# A nanobody against a Clostridium HipA N-terminal subdomain protein

A tyrosine on a β-strand marks this binding site, where all three of the nanobody's binding loops (CDRs) meet it. It belongs to the target, a HipA N-terminal subdomain 1 domain-containing protein from Clostridium. All structures and binding effects described here are calculated, not measured.

Target sequence: MSYNQDEILWLVWKKDDKTFKVGELHRRHGKYYFKYDVKGVEKASEYNFRLLPYLPKVDAEYFREELFRSFAERIPNKEKRNIDEVLRQHGVEEYDEFELLKKTGGKSEHDNLEFVVPDELSDNL

Starting nanobody: EVQLVESGGRLVRTGGSLRLSCAASGLTSSWYVMSWFRQAPGKEREVVADIISSVDDTWHADFVKGRFTISRDNAKNTVYLQMNSLKPEDTAVYYCARLELFSPNRYYHWGQGTQVTVSS

Co-folded model of the target and the binder:
Amino acid sequence: MSYNQDEILWLVWKKDDKTFKVGELHRRHGKYYFKYDVKGVEKASEYNFRLLPYLPKVDAEYFREELFRSFAERIPNKEKRNIDEVLRQHGVEEYDEFELLKKTGGKSEHDNLEFVVPDELSDNL
Amino acid sequence: EVQLVESGGRLVRTGGSLRLSCAASGLTSSWYVMSWFRQAPGKEREVVADIISSVDDTWHADFVKGRFTISRDNAKNTVYLQMNSLKPEDTAVYYCARLELFSPNRYYHWGQGTQVTVSS
């Protein structure tokens, strides 16, 4: 039985039919912890992956009491006027930034980054 | 190798106080969680409190908030659980545990436990 209290998402980067695990985002007791996956970043860098704004050190351990700005930008704003419809479309009962990242993947048209549940990509490294 | 040794469990009266200690060895400089868990007879092991090594960020379960406080002394590699206003329902074996936050294995390392008994 696992006693782990963390909710975990992998940050992946997709390029030319390849998927690279570049980091892990954890939520533990409402606070956020992020670390790059150094090996994944090294592999992705051969295809021109660049580290994220505001997260410039590949070997650092990042901590915030609220969701990191680089990730919060990837989900609908709580104050959006149709937010209740957006929540229903993604099967989210109450506004929760981490659940929205999980359900939407936090995808952007401007980059190839996506958040995924670990079990889906365990063999992709 | 990580080794965790709990101490300080004993019999106390309702309303009393007790301090548990967990001496740790083999720790690394990476991010890890030190936790107190408890297990009462016939019940599942449950988390009581956490402390995150690098930032001293703490968390306490709702059923102990305001009564228990986790802390640590980095110079001694020791984590404490200060237990105040004890109730009979706090009777359990208390375990110290460690988890590396970003470890691929995600296994807790456990101590042997220390018995806390709270009498009427």
């Amino acid at each position: 039985m696992s006693y782990n209290q963390d909710e975990i998402l992998w940050l992946v980067w997709k390029k030319d039919d390849k998927t690279f695990k570049v980091g892990e985002l954890h939520r533990r007791h409402g606070k956020y912890y992020f670390k790059y996956d150094v090996k994944g970043v090294e592999k992705a860098s051969e295809y021109n992956f660049r580290l994220l704004p505001y997260l410039p050190k590949v070997d650092a351990e990042y901590f915030r009491e609220e969701l990191f700005r680089s990730f919060a930008e990837r989900i609908p704003n709580k104050e959006k006027r149709n937010i209740d419809e957006v929540l229903r479309q993604h099967g989210v009962e109450e506004y929760d930034e981490f659940e929205l990242l999980k359900k939407t993947g936090g995808k952007s048209e401007h980059d190839n980054l996506e958040f995924v549940v670990p079990d889906e990509l365990s063999d992709n490294l | 190798e990580v080794q965790l040794v709990e101490s300080g469990g004993r019999l106390v009266r309702t309303g009393g106080s007790l301090r548990l200690s967990c001496a740790a060895s083999g720790l690394t400089s990476s991010w890890y969680v030190m936790s107190w868990f408890r297990q009462a007879p016939g019940k599942e092991r449950e988390v009581v409190a956490d402390i995150i090594s690098s930032v001293d960020d703490t968390w306490h379960a709702d059923f102990v908030k305001g009564r228990f406080t986790i802390s640590r002394d980095n110079a001694k590699n020791t984590v404490y659980l200060q237990m105040n206003s004890l109730k009979p329902e706090d009777t359990a074996v208390y375990y110290c545990a460690r988890l590396e936050l970003f470890s691929p294995n995600r296994y807790y390392h456990w101590g042997q436990g220390t018995q806390v008994t709270v009498s009427s």

Numbering is sequential along each chain, not by an antibody scheme. The tyrosine is target Y33, initially touched by binder W31, I52, L101 and F102. Binder D50 forms a salt bridge with target R28 and a hydrogen bond to target H29, while the binder's framework residues F37, R45 and W110 gather around target Y3.

## W59L

What happens when binder W59 in CDR2 becomes leucine? Predicted affinity falls sharply. The tryptophan rests against target H29, whereas the leucine variant cannot be placed reliably on the target. A broad aromatic ring may give the histidine support that leucine cannot. The starting design remains the current lead.

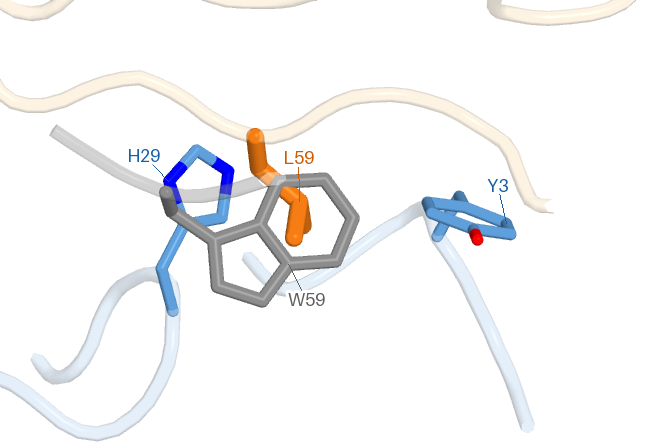
W59L is shown with target Y3 and H29, with the old side chain gray, the new one orange and target residues blue. The close-ups each come from a single predicted structure, whose polar contacts are dashed; the text counts only contacts that most of the models share.

## D57A

How does alanine fare in place of binder D57 in CDR2? The modelled interface improves. Aspartate forms a salt bridge with target K31 but also lies near the negative target E65. Alanine gives up the bridge and still touches target K31 and F63, so relief from repulsion plausibly outweighs the loss. D57A is carried forward.

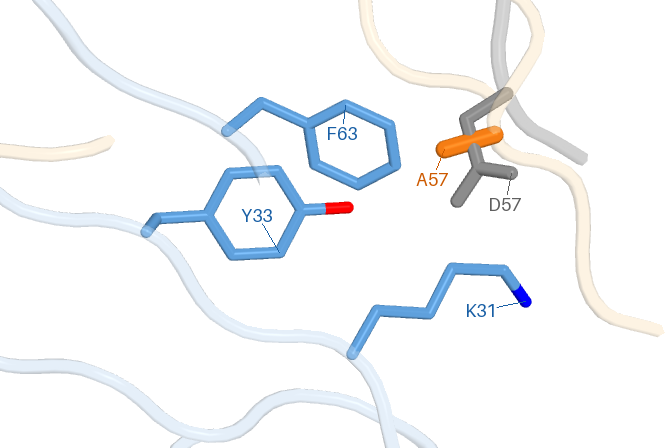
D57A is shown with target K31, Y33 and F63.

## V33I + F102Y + R106K

What do three conservative changes do together? The calculation strongly disfavors them. In the current lead, binder V33 touches target R28, binder F102 lies across the strands around target Y33, and binder R106 pairs with target D6. The variant has no dependable bound model, and no single change can be blamed.

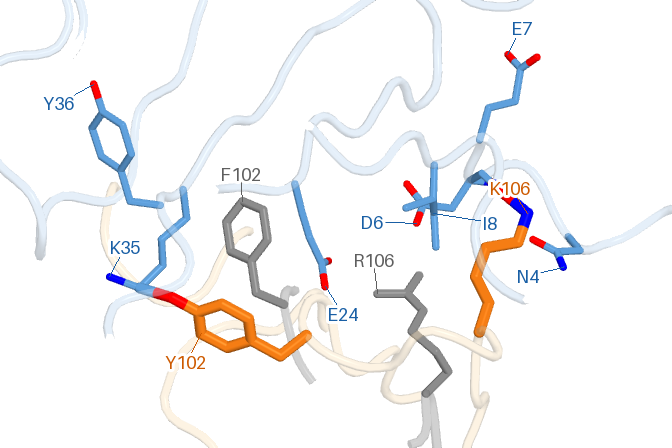
F102Y + R106K is shown with target N4, D6, E7, I8, E24, K35 and Y36.

## W31L

What if binder W31 in CDR1 becomes leucine? Predicted affinity is about the same. Leucine retains contact with target Y33 and E61, including the backbone hydrogen bond, but loses target Y62, F63 and the side-chain bond to E61. New contacts elsewhere, such as binder V47 with target H29, may compensate. The change is not kept.

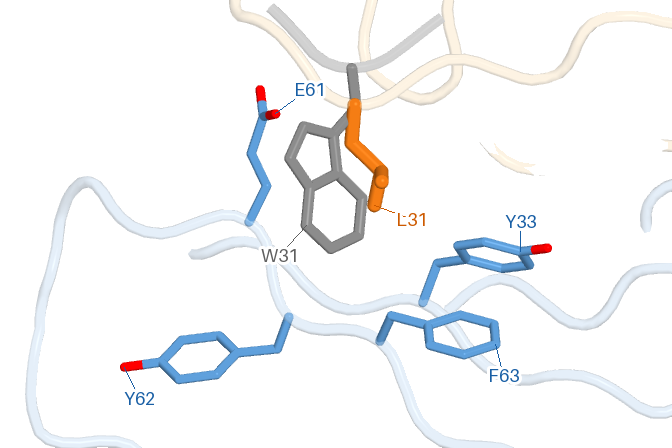
W31L is shown with target Y33, E61, Y62 and F63.

## V55I + F102W + R106L

How does the binder respond to this trio in CDR2 and CDR3? The modelled interface deteriorates. Binder I55 touches target F63 as valine does, and binder W102 keeps the phenylalanine's partners while adding a hydrogen bond to target E61. Binder L106, however, lacks arginine's salt bridge to target D6 and hydrogen bond to target N4. That loss is a possible cause, though the changes are not separated.

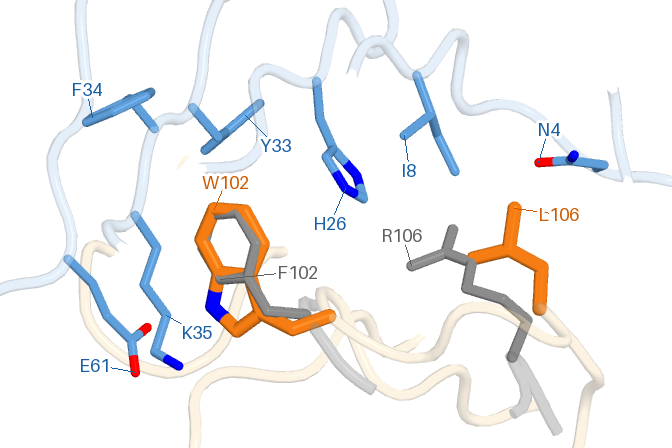
F102W + R106L is shown with target N4, I8, H26, Y33, F34, K35 and E61.

## L99I

What comes of swapping binder L99 in CDR3 for its isomer? Predicted affinity falls. Both side chains only graze target R28, so direct contact explains little. Isoleucine branches nearer the backbone and may shift the fit: some contacts appear elsewhere, while binder V33 leaves target R28 and binder R45 leaves target Y3.

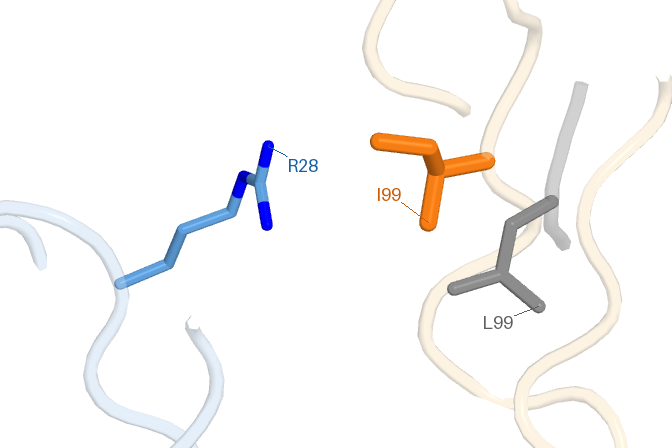
L99I is shown with target R28.

## V55Y

What does tyrosine do at binder position 55 in CDR2? It is disfavored by the calculation. Like valine it meets target F63, and it adds a hydrogen bond to the backbone of target E61, but binder F102 loses contact with that glutamate. The larger ring may disturb neighboring packing.

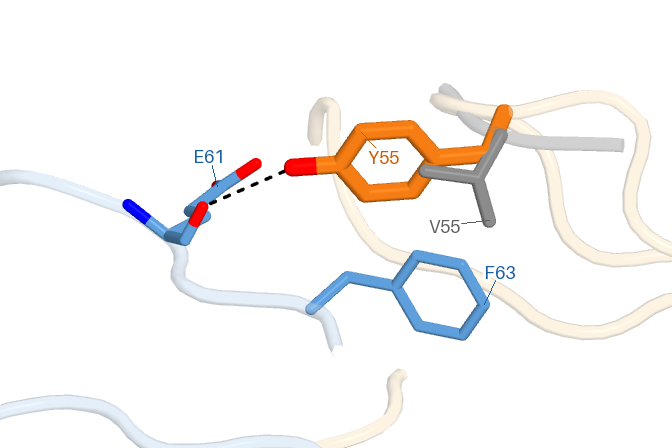
V55Y is shown with target E61 and F63.

## F102L

What follows when binder F102 in CDR3 becomes leucine? Predicted affinity barely moves. Phenylalanine reaches target E24, H26, Y33, F34, K35 and E61, while leucine keeps only E24. Binder W31 picks up target E24, H26 and F34, apparently covering the vacated surface at some cost to its own contacts. The current lead keeps F102.

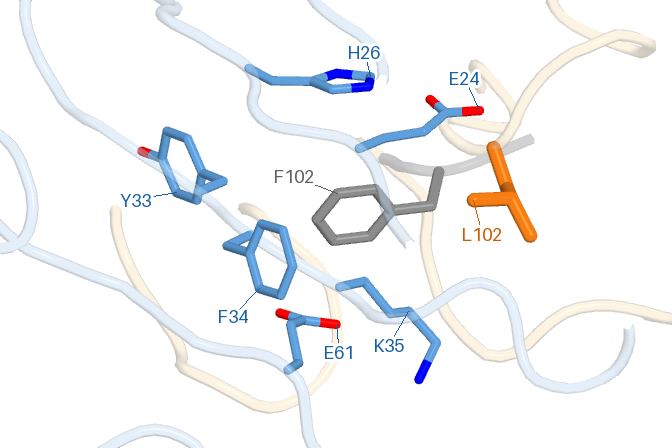
F102L is shown with target E24, H26, Y33, F34, K35 and E61.

## S54V

How does valine compare with binder S54 in CDR2? Predicted affinity rises. Neither residue touches the target consistently, and binder V47 loses contact with target Q5, so the contacts do not explain the gain. S54V joins D57A in the current lead.

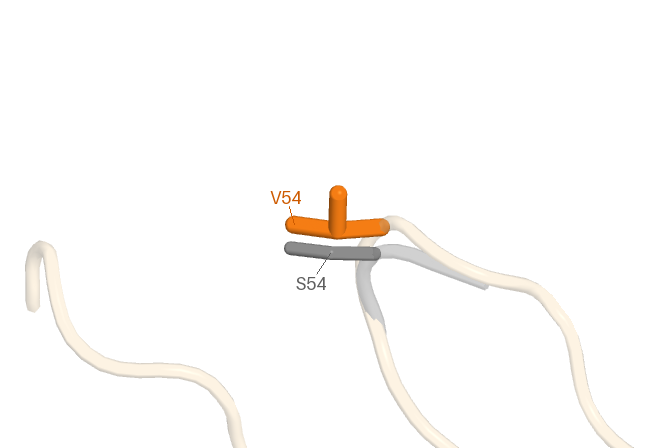
S54V is shown with no target residue near enough to draw.

## W31L, revisited

How does leucine at binder position 31 fare alongside V54? Here the modelled interface deteriorates. Leucine touches target Y33, E61 and F63, but loses target Y62 and the backbone hydrogen bond to E61. That bond survives in the earlier, neutral W31L variant, which may account for the difference. W31 stays.

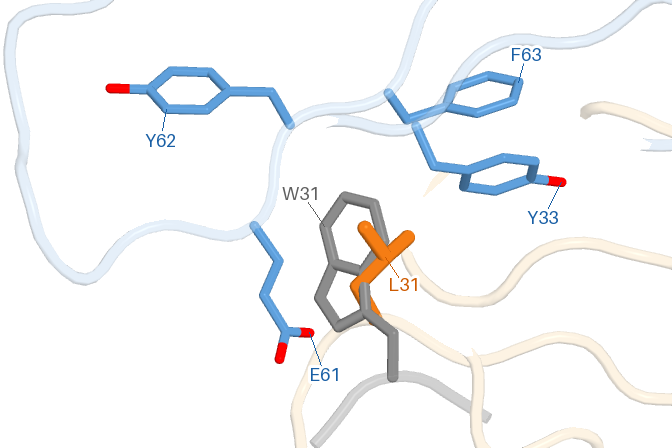
W31L is shown with target Y33, E61, Y62 and F63.

## T58I

What is the effect of isoleucine at binder T58 in CDR2? The calculation has no clear preference. Either residue merely brushes target K31, so the added hydrophobic surface probably finds little to cover. The current lead is unchanged.

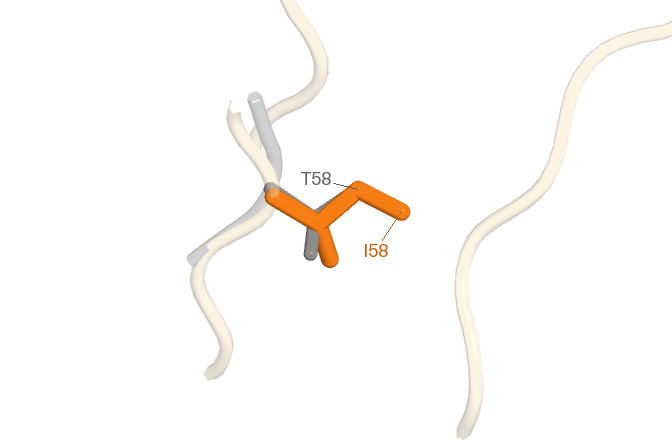
T58I is shown with no target residue near enough to draw.

## L99E

What happens with a negative charge at binder position 99? Predicted affinity drops. Glutamate turns a marginal contact with target R28 into a salt bridge, but binder Y108 loses its hydrogen bond to that arginine and binder R106 leaves target I8. Since isoleucine is also disfavored, leucine's shape may matter more here than charge pairing.

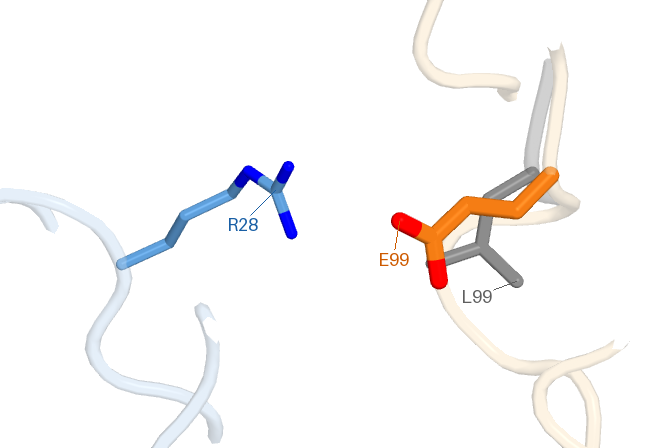
L99E is shown with target R28.

## R106N

How does asparagine serve in place of binder R106 in CDR3? The modelled interface deteriorates badly. Arginine hydrogen-bonds to target N4, pairs with target D6 and lies against target I8, while asparagine scarcely reaches target D6, I8 and H26. Binder W31 also loses its backbone bond to target E61. Arginine's length and charged tip probably both contribute.

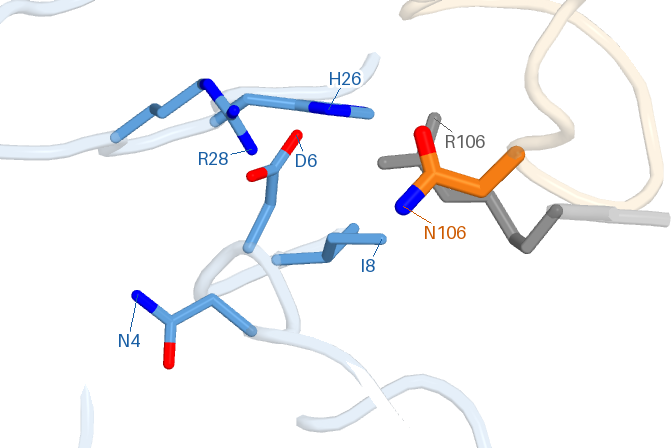
R106N is shown with target N4, D6, I8, H26 and R28.

## I52V

What does shortening binder I52 in CDR2 to valine do? The calculation favors it. Both residues sit against target Y33, and the unchanged contacts offer no explanation, though a smaller side chain might fit more easily. I52V enters the current lead.

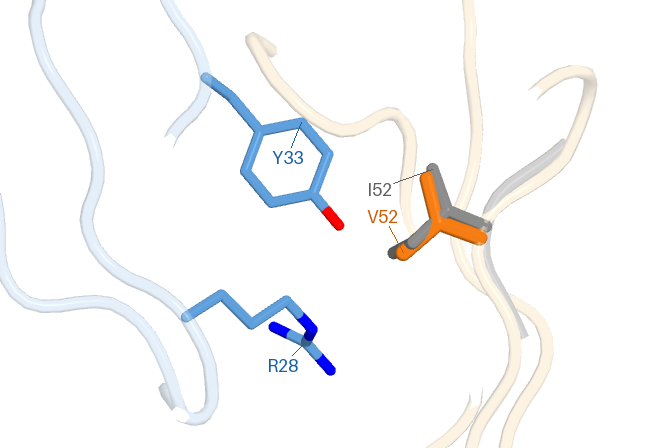
I52V is shown with target R28 and Y33.

## S30G + W31L + Y108T

What results from smaller residues in CDR1 and CDR3 together? Predicted affinity rises, and all three changes are kept. Binder G30, like serine, only skims target E61. Binder L31 loses target Y62 and the side-chain bond to E61 but preserves the backbone bond, while binder T108 gives up tyrosine's contact with target Y3.

Among other shifts, binder V33 moves from target R28 to Y33, and binder V52 gains target F63. The interface seems to resettle, and no one change can take the credit.

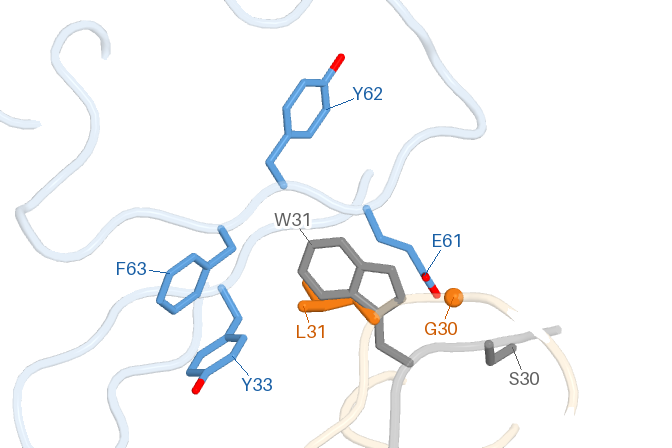
S30G + W31L is shown with target Y33, E61, Y62 and F63.

## What this target wants from a binder

The best design carries S30G + W31L + I52V + S54V + D57A + Y108T. The calculation strongly favors it over the start and models its interface with confidence.

Final nanobody: EVQLVESGGRLVRTGGSLRLSCAASGLTSGLYVMSWFRQAPGKEREVVADIVSVVDATWHADFVKGRFTISRDNAKNTVYLQMNSLKPEDTAVYYCARLELFSPNRYTHWGQGTQVTVSS

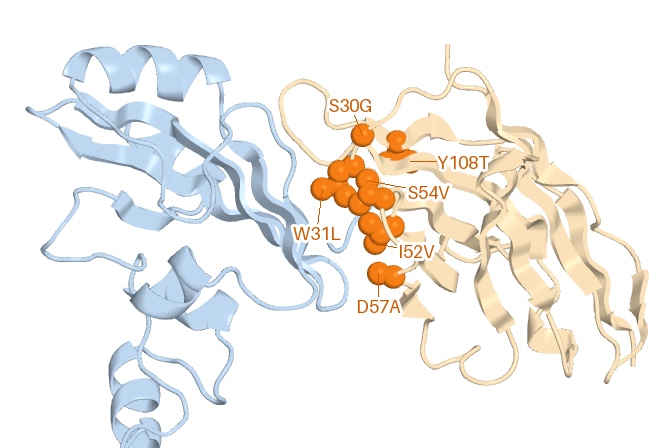
The final complex shows the target in pale blue and the binder in pale orange, with side chains that differ from the start as orange spheres.

The predictions favor modestly sized hydrophobic side chains over target Y33 and F63, supplied by binder L31, V33, V52, V55, A57 and L101, with a backbone hydrogen bond from position 31 to target E61. Binder F102 covers the strands, though leucine is tolerated when W31 is present. Valine is preferred to serine at binder position 54, for unclear reasons.

Around this core, the calculation prefers binder W59 against target H29 and arginine at binder position 106, although in the final model that arginine retains only its contact with target I8. Binder D50 and the framework cluster around target Y3 keep their contacts in the final design but are untested.

The predictions argue against shortening binder W59 or R106, placing an acid at position 57, enlarging V55 to tyrosine, or replacing L99 with isoleucine or glutamate. On this surface, an extra hydrogen bond or salt bridge does not guarantee higher predicted affinity.